A nanobody against an AlpA family transcriptional regulator

The surface this nanobody covers is a patch of helices and loops on an AlpA family transcriptional regulator from Pseudomonadota. It offers hydrophobic side chains, exposed backbone and a positively charged stretch of helix.

The target sequence is: MAQRTDTSTIPDALKNFDSLPDSANVRQSVVQGLVGCSAATVWRMVKRGSLPAPRKLSERVTTWNVGELRKALAE

The nanobody starts as: QVQLQESGGGLVQAGGSLRLSCKASGISSRILRTTWYRQAPGKERELVALILGSGSTETVDSVKGRFTISRDNVQNTVYLEMNNLKPEDTAVYYCNALLSEGLRQYWGQGTQVTVSS

Predicted starting complex, target first:
């Protein structure tokens, strides 16, 4: 049975996630892609502690640390 | 090659229960998260529940308290236990897994759940 979805449907930042250092930061769209959920679910998971809290690079730029995201996905 | 196979769907009366399975085979890297989505006719596909590699879970409000997601790492199977089913739960249910190698997503073919009143 043919695969219906490939990596081309993932945001460009997500495509490169494996190569990012733990010190890097990514925006919400990458977090949504990693988790497979809506923005609302991302924020719910942050509130519950299932995802790390974001960092504000500026008043308008909210990011997540790559190392913290990897830890949240690890078993 | 990585394959996901959903099973456990079917026809059930309102108030009934079903347990869906998503079995992964051909796994060559860690599964970072598994999600269940559903799509009813004429509607957009929506998230139902997810489980991260860490074991953390999330369910959407419309099914919270009724649906439970869980994982068996020995059998590489993720379950969606659905209780107190309602006609509005009628949909095709799909599982999706994100694997660490290349951050590739894999989809199952879907399993139909039909809840009659």
């Amino acid at each position: 049975m043919a695969q219906r979805t490939d990596t081309s449907t993932i945001p460009d930042a997500l495509k490169n996630f494996d190569s990012l250092p733990d010190s890097a930061n990514v925006r919400q769209s990458v977090v949504q892609g990693l988790v497979g959920c809506s923005a609302a679910t991302v924020w719910r998971m942050v509130k519950r502690g299932s995802l790390p809290a974001p960092r504000k690079l500026s008043e308008r730029v909210t990011t997540w640390n790559v190392g913290e995201l990897r830890k949240a996905l690890a078993e | 090659q990585v394959q996901l196979q959903e099973s456990g769907g079917g026809l059930v009366q309102a108030g009934g229960s079903l347990r869906l399975s998503c079995k992964a085979s051909g796994i060559s890297s860690r599964i970072l998260r598994t999600t269940w989505y559903r799509q009813a006719p004429g509607k957009e596909r929506e998230l139902v529940a997810l489980i991260l590699g860490s074991g953390s879970t999330e369910t959407v409000d419309s099914v919270k308290g009724r649906f439970t997601i869980s994982r068996d790492n020995v059998q590489n199977t993720v379950y969606l236990e659905m209780n107190n089913l309602k006609p509005e739960d009628t949909a095709v249910y799909y599982c999706n897994a994100l694997l660490s190698e290349g951050l590739r997503q894999y989809w199952g073919q879907g399993t139909q759940v039909t809840v009659s009143s």

Every structure and outcome here comes from computation, and none from measurement. Numbering runs sequentially along each chain, without an antibody scheme. All substitutions are in the binder, and each variant is built on the running best and compared with it.

1. We begin in CDR3 with Leu98→Ser and Ser100→Leu. Leu98 rests against target Leu34, while Ser100 grazes target Asp18. The variant ranks far worse, and no reliable pose emerges. Losing the hydrophobic contact at 98 is a plausible cause, though the substitutions are not separated.

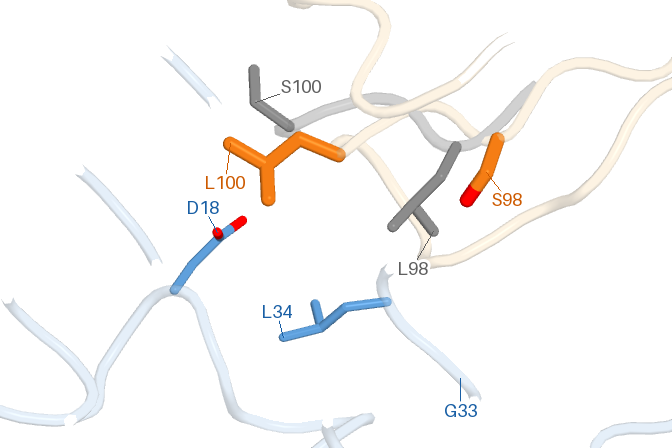
Leu98→Ser and Ser100→Leu near target Asp18, Gly33 and Leu34, with old side chains gray, new ones orange and target residues blue. Here and below, any dashes link polar atoms that lie close in one sampled model; the description keeps to bonds found in a majority of the models.

2. Ser28→Thr alters a CDR1 residue that has no stable contact with the target. The ranking is essentially unchanged. Threonine finds no partner either, which probably explains the indifference.

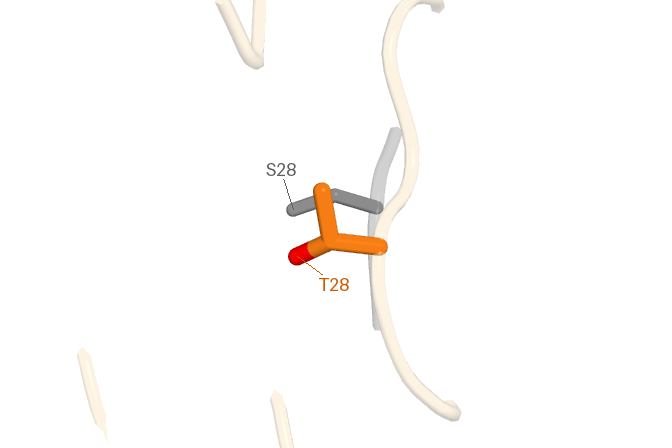
Ser28→Thr, with no target residue near enough to draw.

3. In CDR2, Ser54→Arg replaces a residue that hydrogen-bonds to the backbone of target Ala72 and Leu73. This is predicted to be tolerated, without gain. Arginine keeps the Leu73 bond, lies along target Ala72, Ala74 and Glu75, and bonds to the Glu75 backbone. Elsewhere binder Leu103 loses target Leu14, so gains and losses may cancel. The starting design remains the running best.

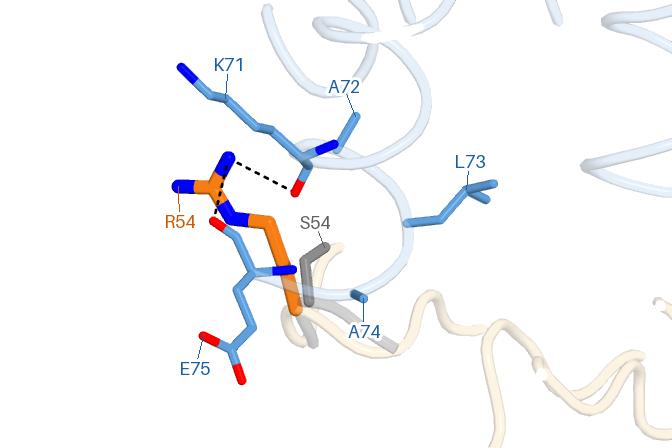
Ser54→Arg beside target Lys71 through Glu75.

4. Now take Ser56→Ala in CDR2 with Leu103→Ile in CDR3. Ser56 brushes target Ser50, and Leu103 sits on target Leu14 and Phe17. The pair ranks better and becomes the running best. Ala56 still only brushes Ser50, while Ile103 keeps the hydrophobic partners and adds target Asp18. Isoleucine's branching may suit this helical patch, but either substitution could be responsible.

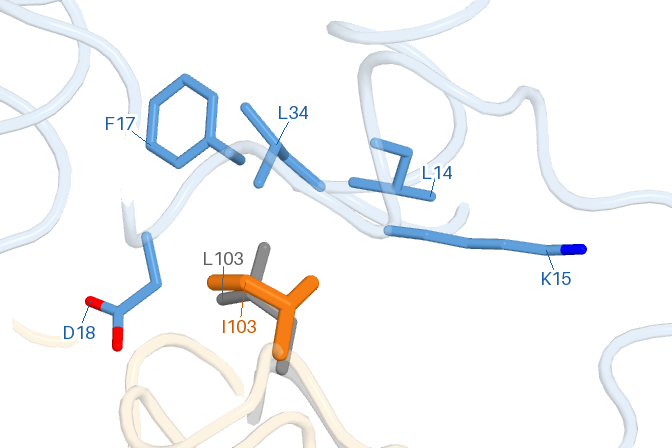
Leu103→Ile among target Leu14, Lys15, Phe17 and Asp18.

5. Leu50→Thr and Ser54→Lys both fall in CDR2. Leu50 lies against target Val35 and Met45, and Ser54 bonds to the backbone of target Ala72 and Leu73. The variant scores below the running best. Thr50 bonds to the Val35 backbone and touches target Cys37 but gives up Met45, and binder Arg33 loses its own bond to Val35. Lys54 keeps the bond to Leu73 but not to Ala72. A small polar residue may cover the Val35 and Met45 patch poorly, though lysine could contribute.

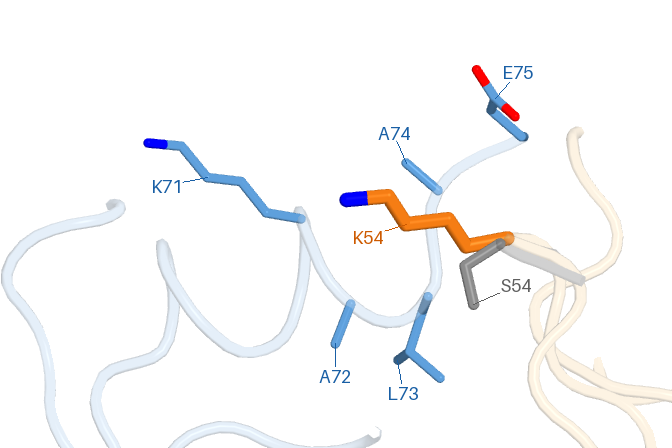
Ser54→Lys beside target Lys71 through Glu75.

6. Leu50→Phe enlarges the residue on target Val35 and Met45, while Arg104→His changes a CDR3 residue with no persistent contact. Together they are predicted to weaken binding greatly. Phe50 adds target Cys37 and Thr41, and His104 stays unengaged. In the binder's framework, however, Tyr37 loses its bond to target Gly36, and Leu47 loses Cys37. The ring may be crowding out its neighbours.

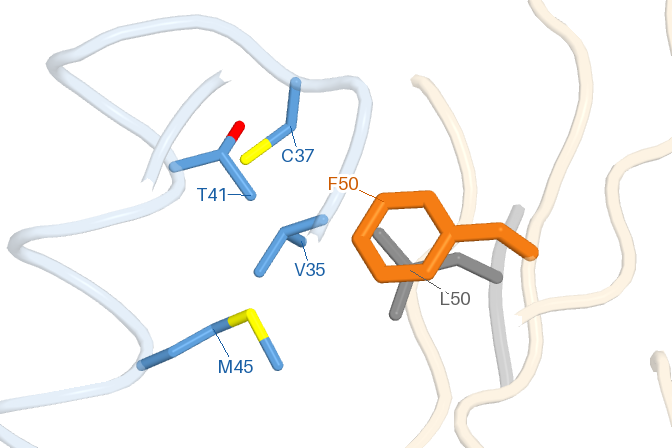
Leu50→Phe with target Val35, Cys37, Thr41 and Met45.

7. Arg33→Met in CDR1 comes with Leu98→Phe and Gln105→Ser in CDR3. Arg33 hydrogen-bonds to the backbone of target Gly33, Leu34 and Val35, Leu98 contacts Leu34, and Gln105 skims target Ile10. The combination ranks far worse and cannot be placed with confidence. Methionine cannot supply arginine's hydrogen bonds, which is one likely factor.

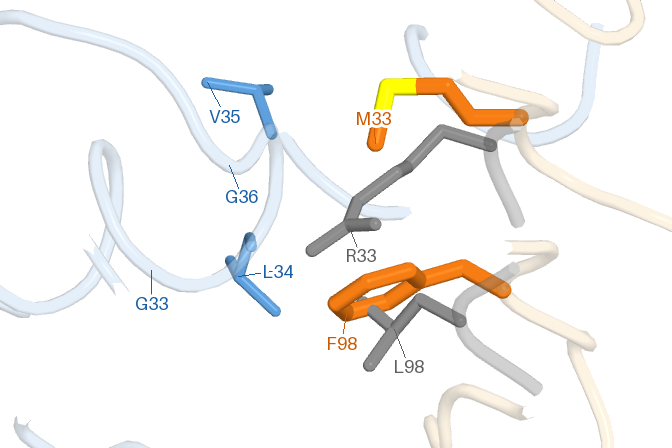
Arg33→Met and Leu98→Phe beside target Gly33 through Gly36.

8. Consider Ser28→Thr, Ser54→Gly and, in CDR3, Glu101→Arg. Ser28 has no steady partner, Ser54 bonds to target Ala72 and Leu73, and Glu101 grazes target Asp18. This variant scores above the running best, and all its substitutions are carried forward. Gly54 forms main-chain hydrogen bonds with target Ala72 and Ala74, binder Gly53 releases Leu73, and binder Ala56 settles on target Ser50. Thr28 and Arg101 add no contacts. Glycine's flexibility may let CDR2 reseat itself, although its effect is not isolated.

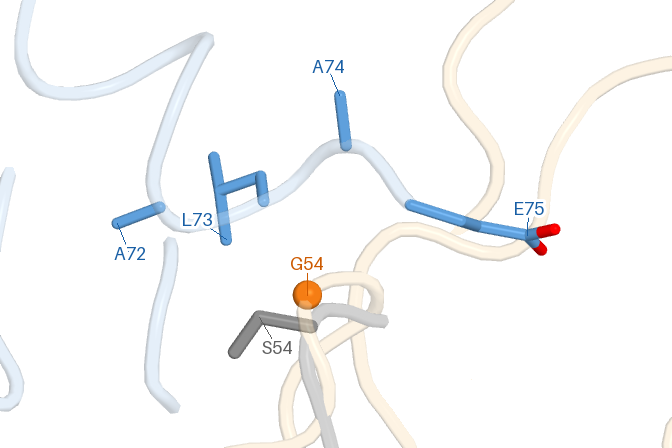
Ser54→Gly beside target Ala72 through Glu75.

9. Glu58→Asp shortens a CDR2 residue that forms salt bridges with target Arg44 and Arg48 and touches target Met45. The variant ranks about level, so glutamate stays. Aspartate preserves the bridges and the Met45 contact, suggesting that either length can deliver the negative charge.

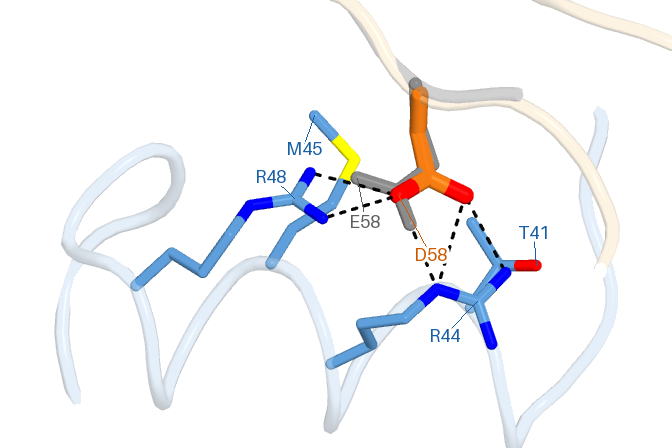
Glu58→Asp with target Thr41, Arg44, Met45 and Arg48.

10. Leu52→Tyr in CDR2 is paired with Leu98→Met. Leu52 leans on target Val35 and Met45, and Leu98 on target Leu34. The pair is expected to reduce affinity sharply, and it yields no dependable pose. Tyrosine may be too bulky, or methionine a poor substitute for leucine's shape.

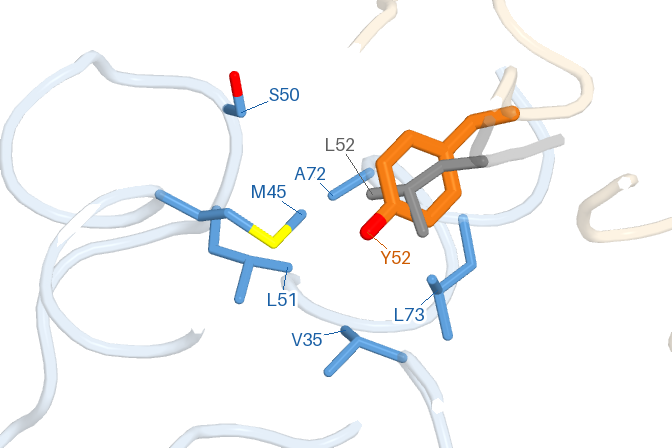
Leu52→Tyr among target Val35, Met45, Leu51 and Leu73.

11. Next come Gly54→Arg, Ala56→Val and Ile103→Gly. Gly54 bonds to target Ala72 and Ala74, Ala56 rests on target Ser50, and Ile103 covers target Leu14, Lys15, Phe17 and Asp18. The variant ranks worse. Arg54 spreads along target Ala72 through Glu75, but Val56 and Gly103 make only glancing contacts. Since arginine at 54 is tolerated in variant 3, the missing isoleucine side chain or the larger valine seems the likelier cause.

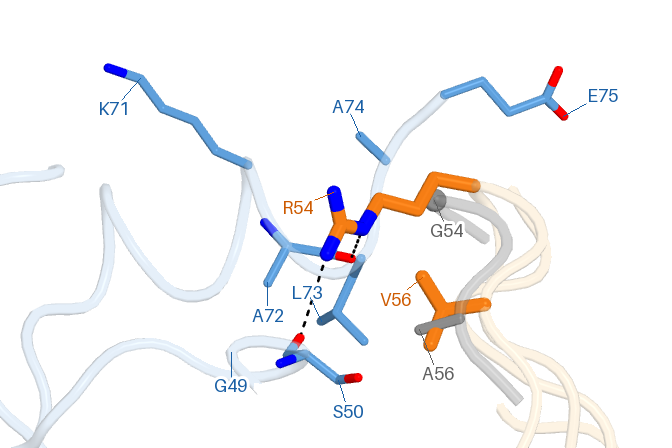
Gly54→Arg and Ala56→Val near target Ser50 and Lys71 through Glu75.

12. Leu50→Met, on its own, changes the residue lying on target Val35 and Met45. It scores far below the running best. Methionine keeps the same partners, and binder Asn73 even gains a hydrogen bond to target Glu75, so the contacts do not explain the drop. Leucine's particular size and branching may matter.

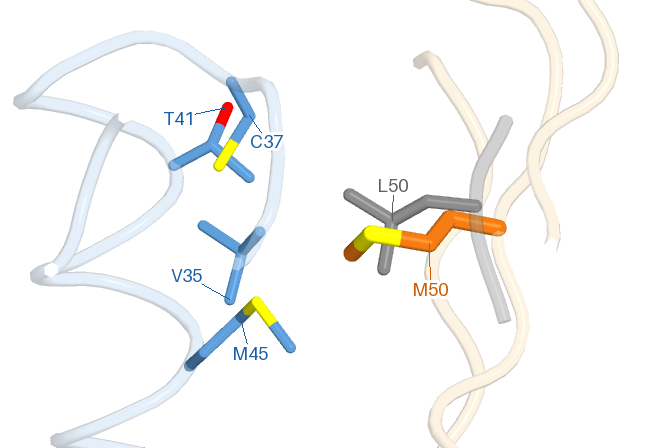
Leu50→Met with target Val35, Cys37, Thr41 and Met45.

13. Here we have Arg33→Ile, Ala56→Ser and Leu98→His. Arg33 bonds to the target backbone from Gly33 to Val35, Ala56 meets target Ser50, and Leu98 meets target Leu34. The set is predicted to be severely damaging, leaving no credible pose. Lost hydrogen bonds and more polar packing residues could both contribute.

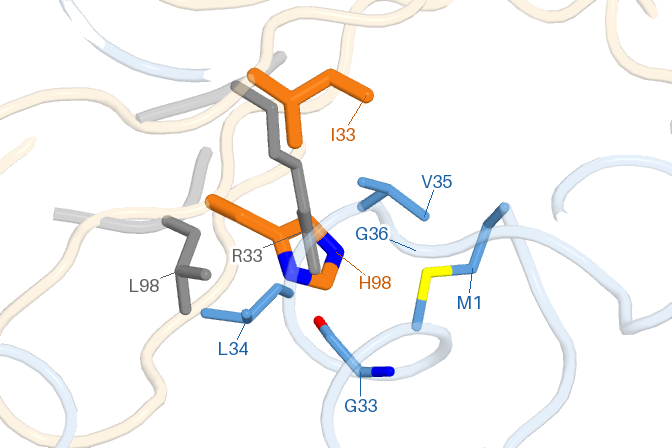
Arg33→Ile and Leu98→His near target Met1 and Gly33 through Gly36.

14. Arg33→Ile now appears alone, at the residue that bonds to that backbone and lies against target Leu34 and Val35. It ranks far worse, again without a trustworthy pose, so this substitution is enough by itself. Arginine probably donates hydrogen bonds to carbonyls exposed at the end of the target helix, which neither isoleucine nor methionine can do.

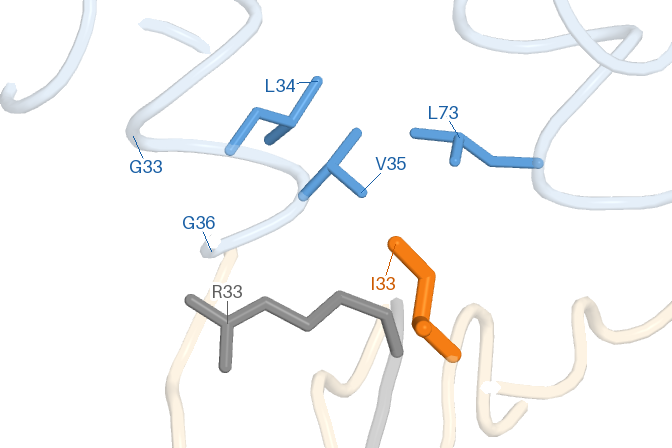
Arg33→Ile near target Gly33 through Gly36 and Leu73.

15. Also in CDR1, Arg30→Pro replaces a residue that only brushes target Glu75. The substitution is predicted to be advantageous and joins the running best. Proline makes no lasting target contact, while in CDR3 the backbone of Gly102 gains a hydrogen bond to target Asp18. Local contacts do not explain the gain, but proline may stiffen CDR1 in a useful shape.

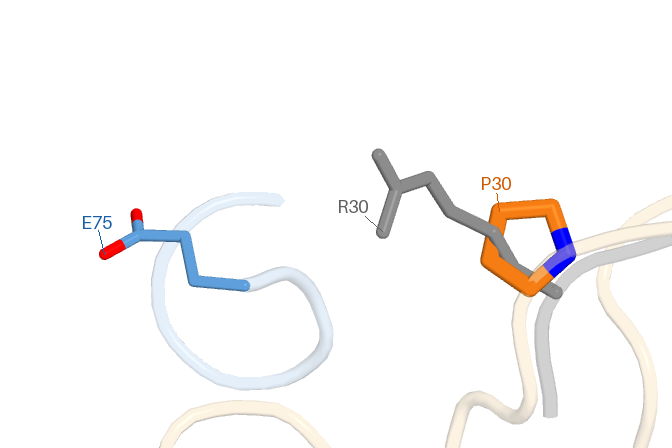
Arg30→Pro near target Glu75.

16. Leu52→Asp and Ser100→Ala change a residue lying on target Val35 and Met45 and another that skims target Asp18. The variant scores far below the running best, and its placement is uncertain. Putting a charge against hydrophobic side chains is probably costly, although alanine's share is unknown.

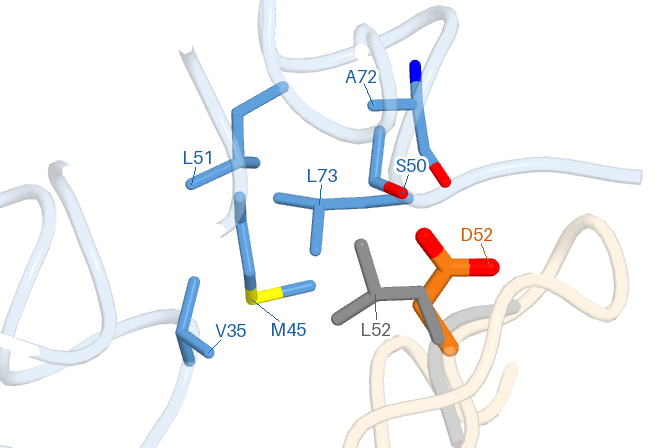
Leu52→Asp, laid onto the earlier design's pose, near target Val35, Met45 and Leu73.

17. Gly54→Tyr is combined with Ile103→Lys. Gly54 pairs with the backbone of target Ala72 and Ala74, and Ile103 sits on target Leu14, Phe17 and Asp18. Binding is predicted to weaken greatly, and no convincing pose results. Lysine may suit the largely hydrophobic patch poorly, or tyrosine may disturb the CDR2 loop.

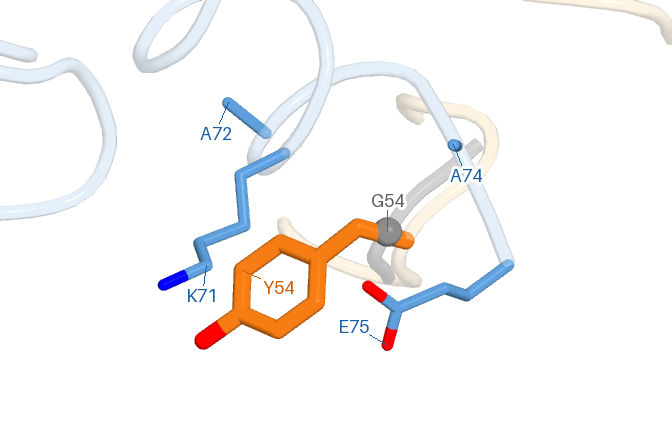
Gly54→Tyr, laid onto the earlier design's pose, near target Lys71, Ala72, Ala74 and Glu75.

The best design overall is variant 15, carrying Ser28→Thr, Arg30→Pro, Ser54→Gly, Ser56→Ala, Glu101→Arg and Leu103→Ile. It ranks far better than the start, and its predicted interface is moderately confident.

Its sequence is: QVQLQESGGGLVQAGGSLRLSCKASGITSPILRTTWYRQAPGKERELVALILGGGATETVDSVKGRFTISRDNVQNTVYLEMNNLKPEDTAVYYCNALLSRGIRQYWGQGTQVTVSS

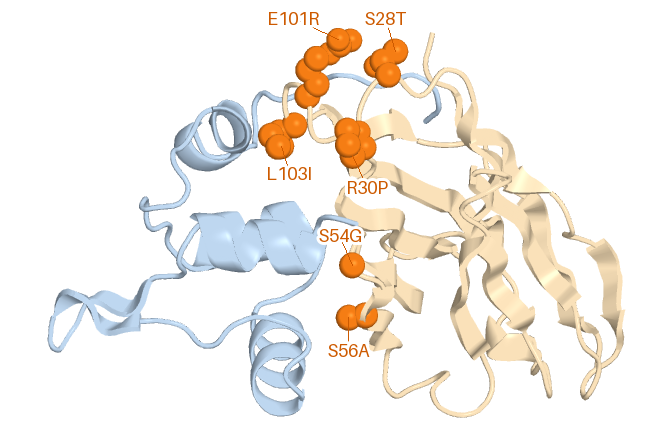
The final complex, with the target pale blue, the binder pale orange and side chains that differ from the start as orange spheres.

So what does this target want? The predictions favor arginine at binder position 33, bonding to the backbone of target Gly33 through Val35. Around it they favor leucines at 50 and 52 on target Val35 and Met45, and at 98 on target Leu34. The evidence is direct for 33 and 50, whereas 52 and 98 change only alongside other positions.

Further out, either acidic residue at binder position 58 can meet target Arg44 and Arg48, and proline is favored at 30. Isoleucine at 103 against target Leu14 and Phe17, glycine at 54 beside the target's C-terminal backbone, and alanine at 56 are favored as parts of combinations.

The predictions argue against trading Arg33 for a hydrophobic residue, reshaping the leucines or making them polar, and placing glycine or lysine at 103. Extra contacts alone are a poor guide, since even the conservative Leu50→Met keeps its partners, adds a hydrogen bond elsewhere and still ranks far worse.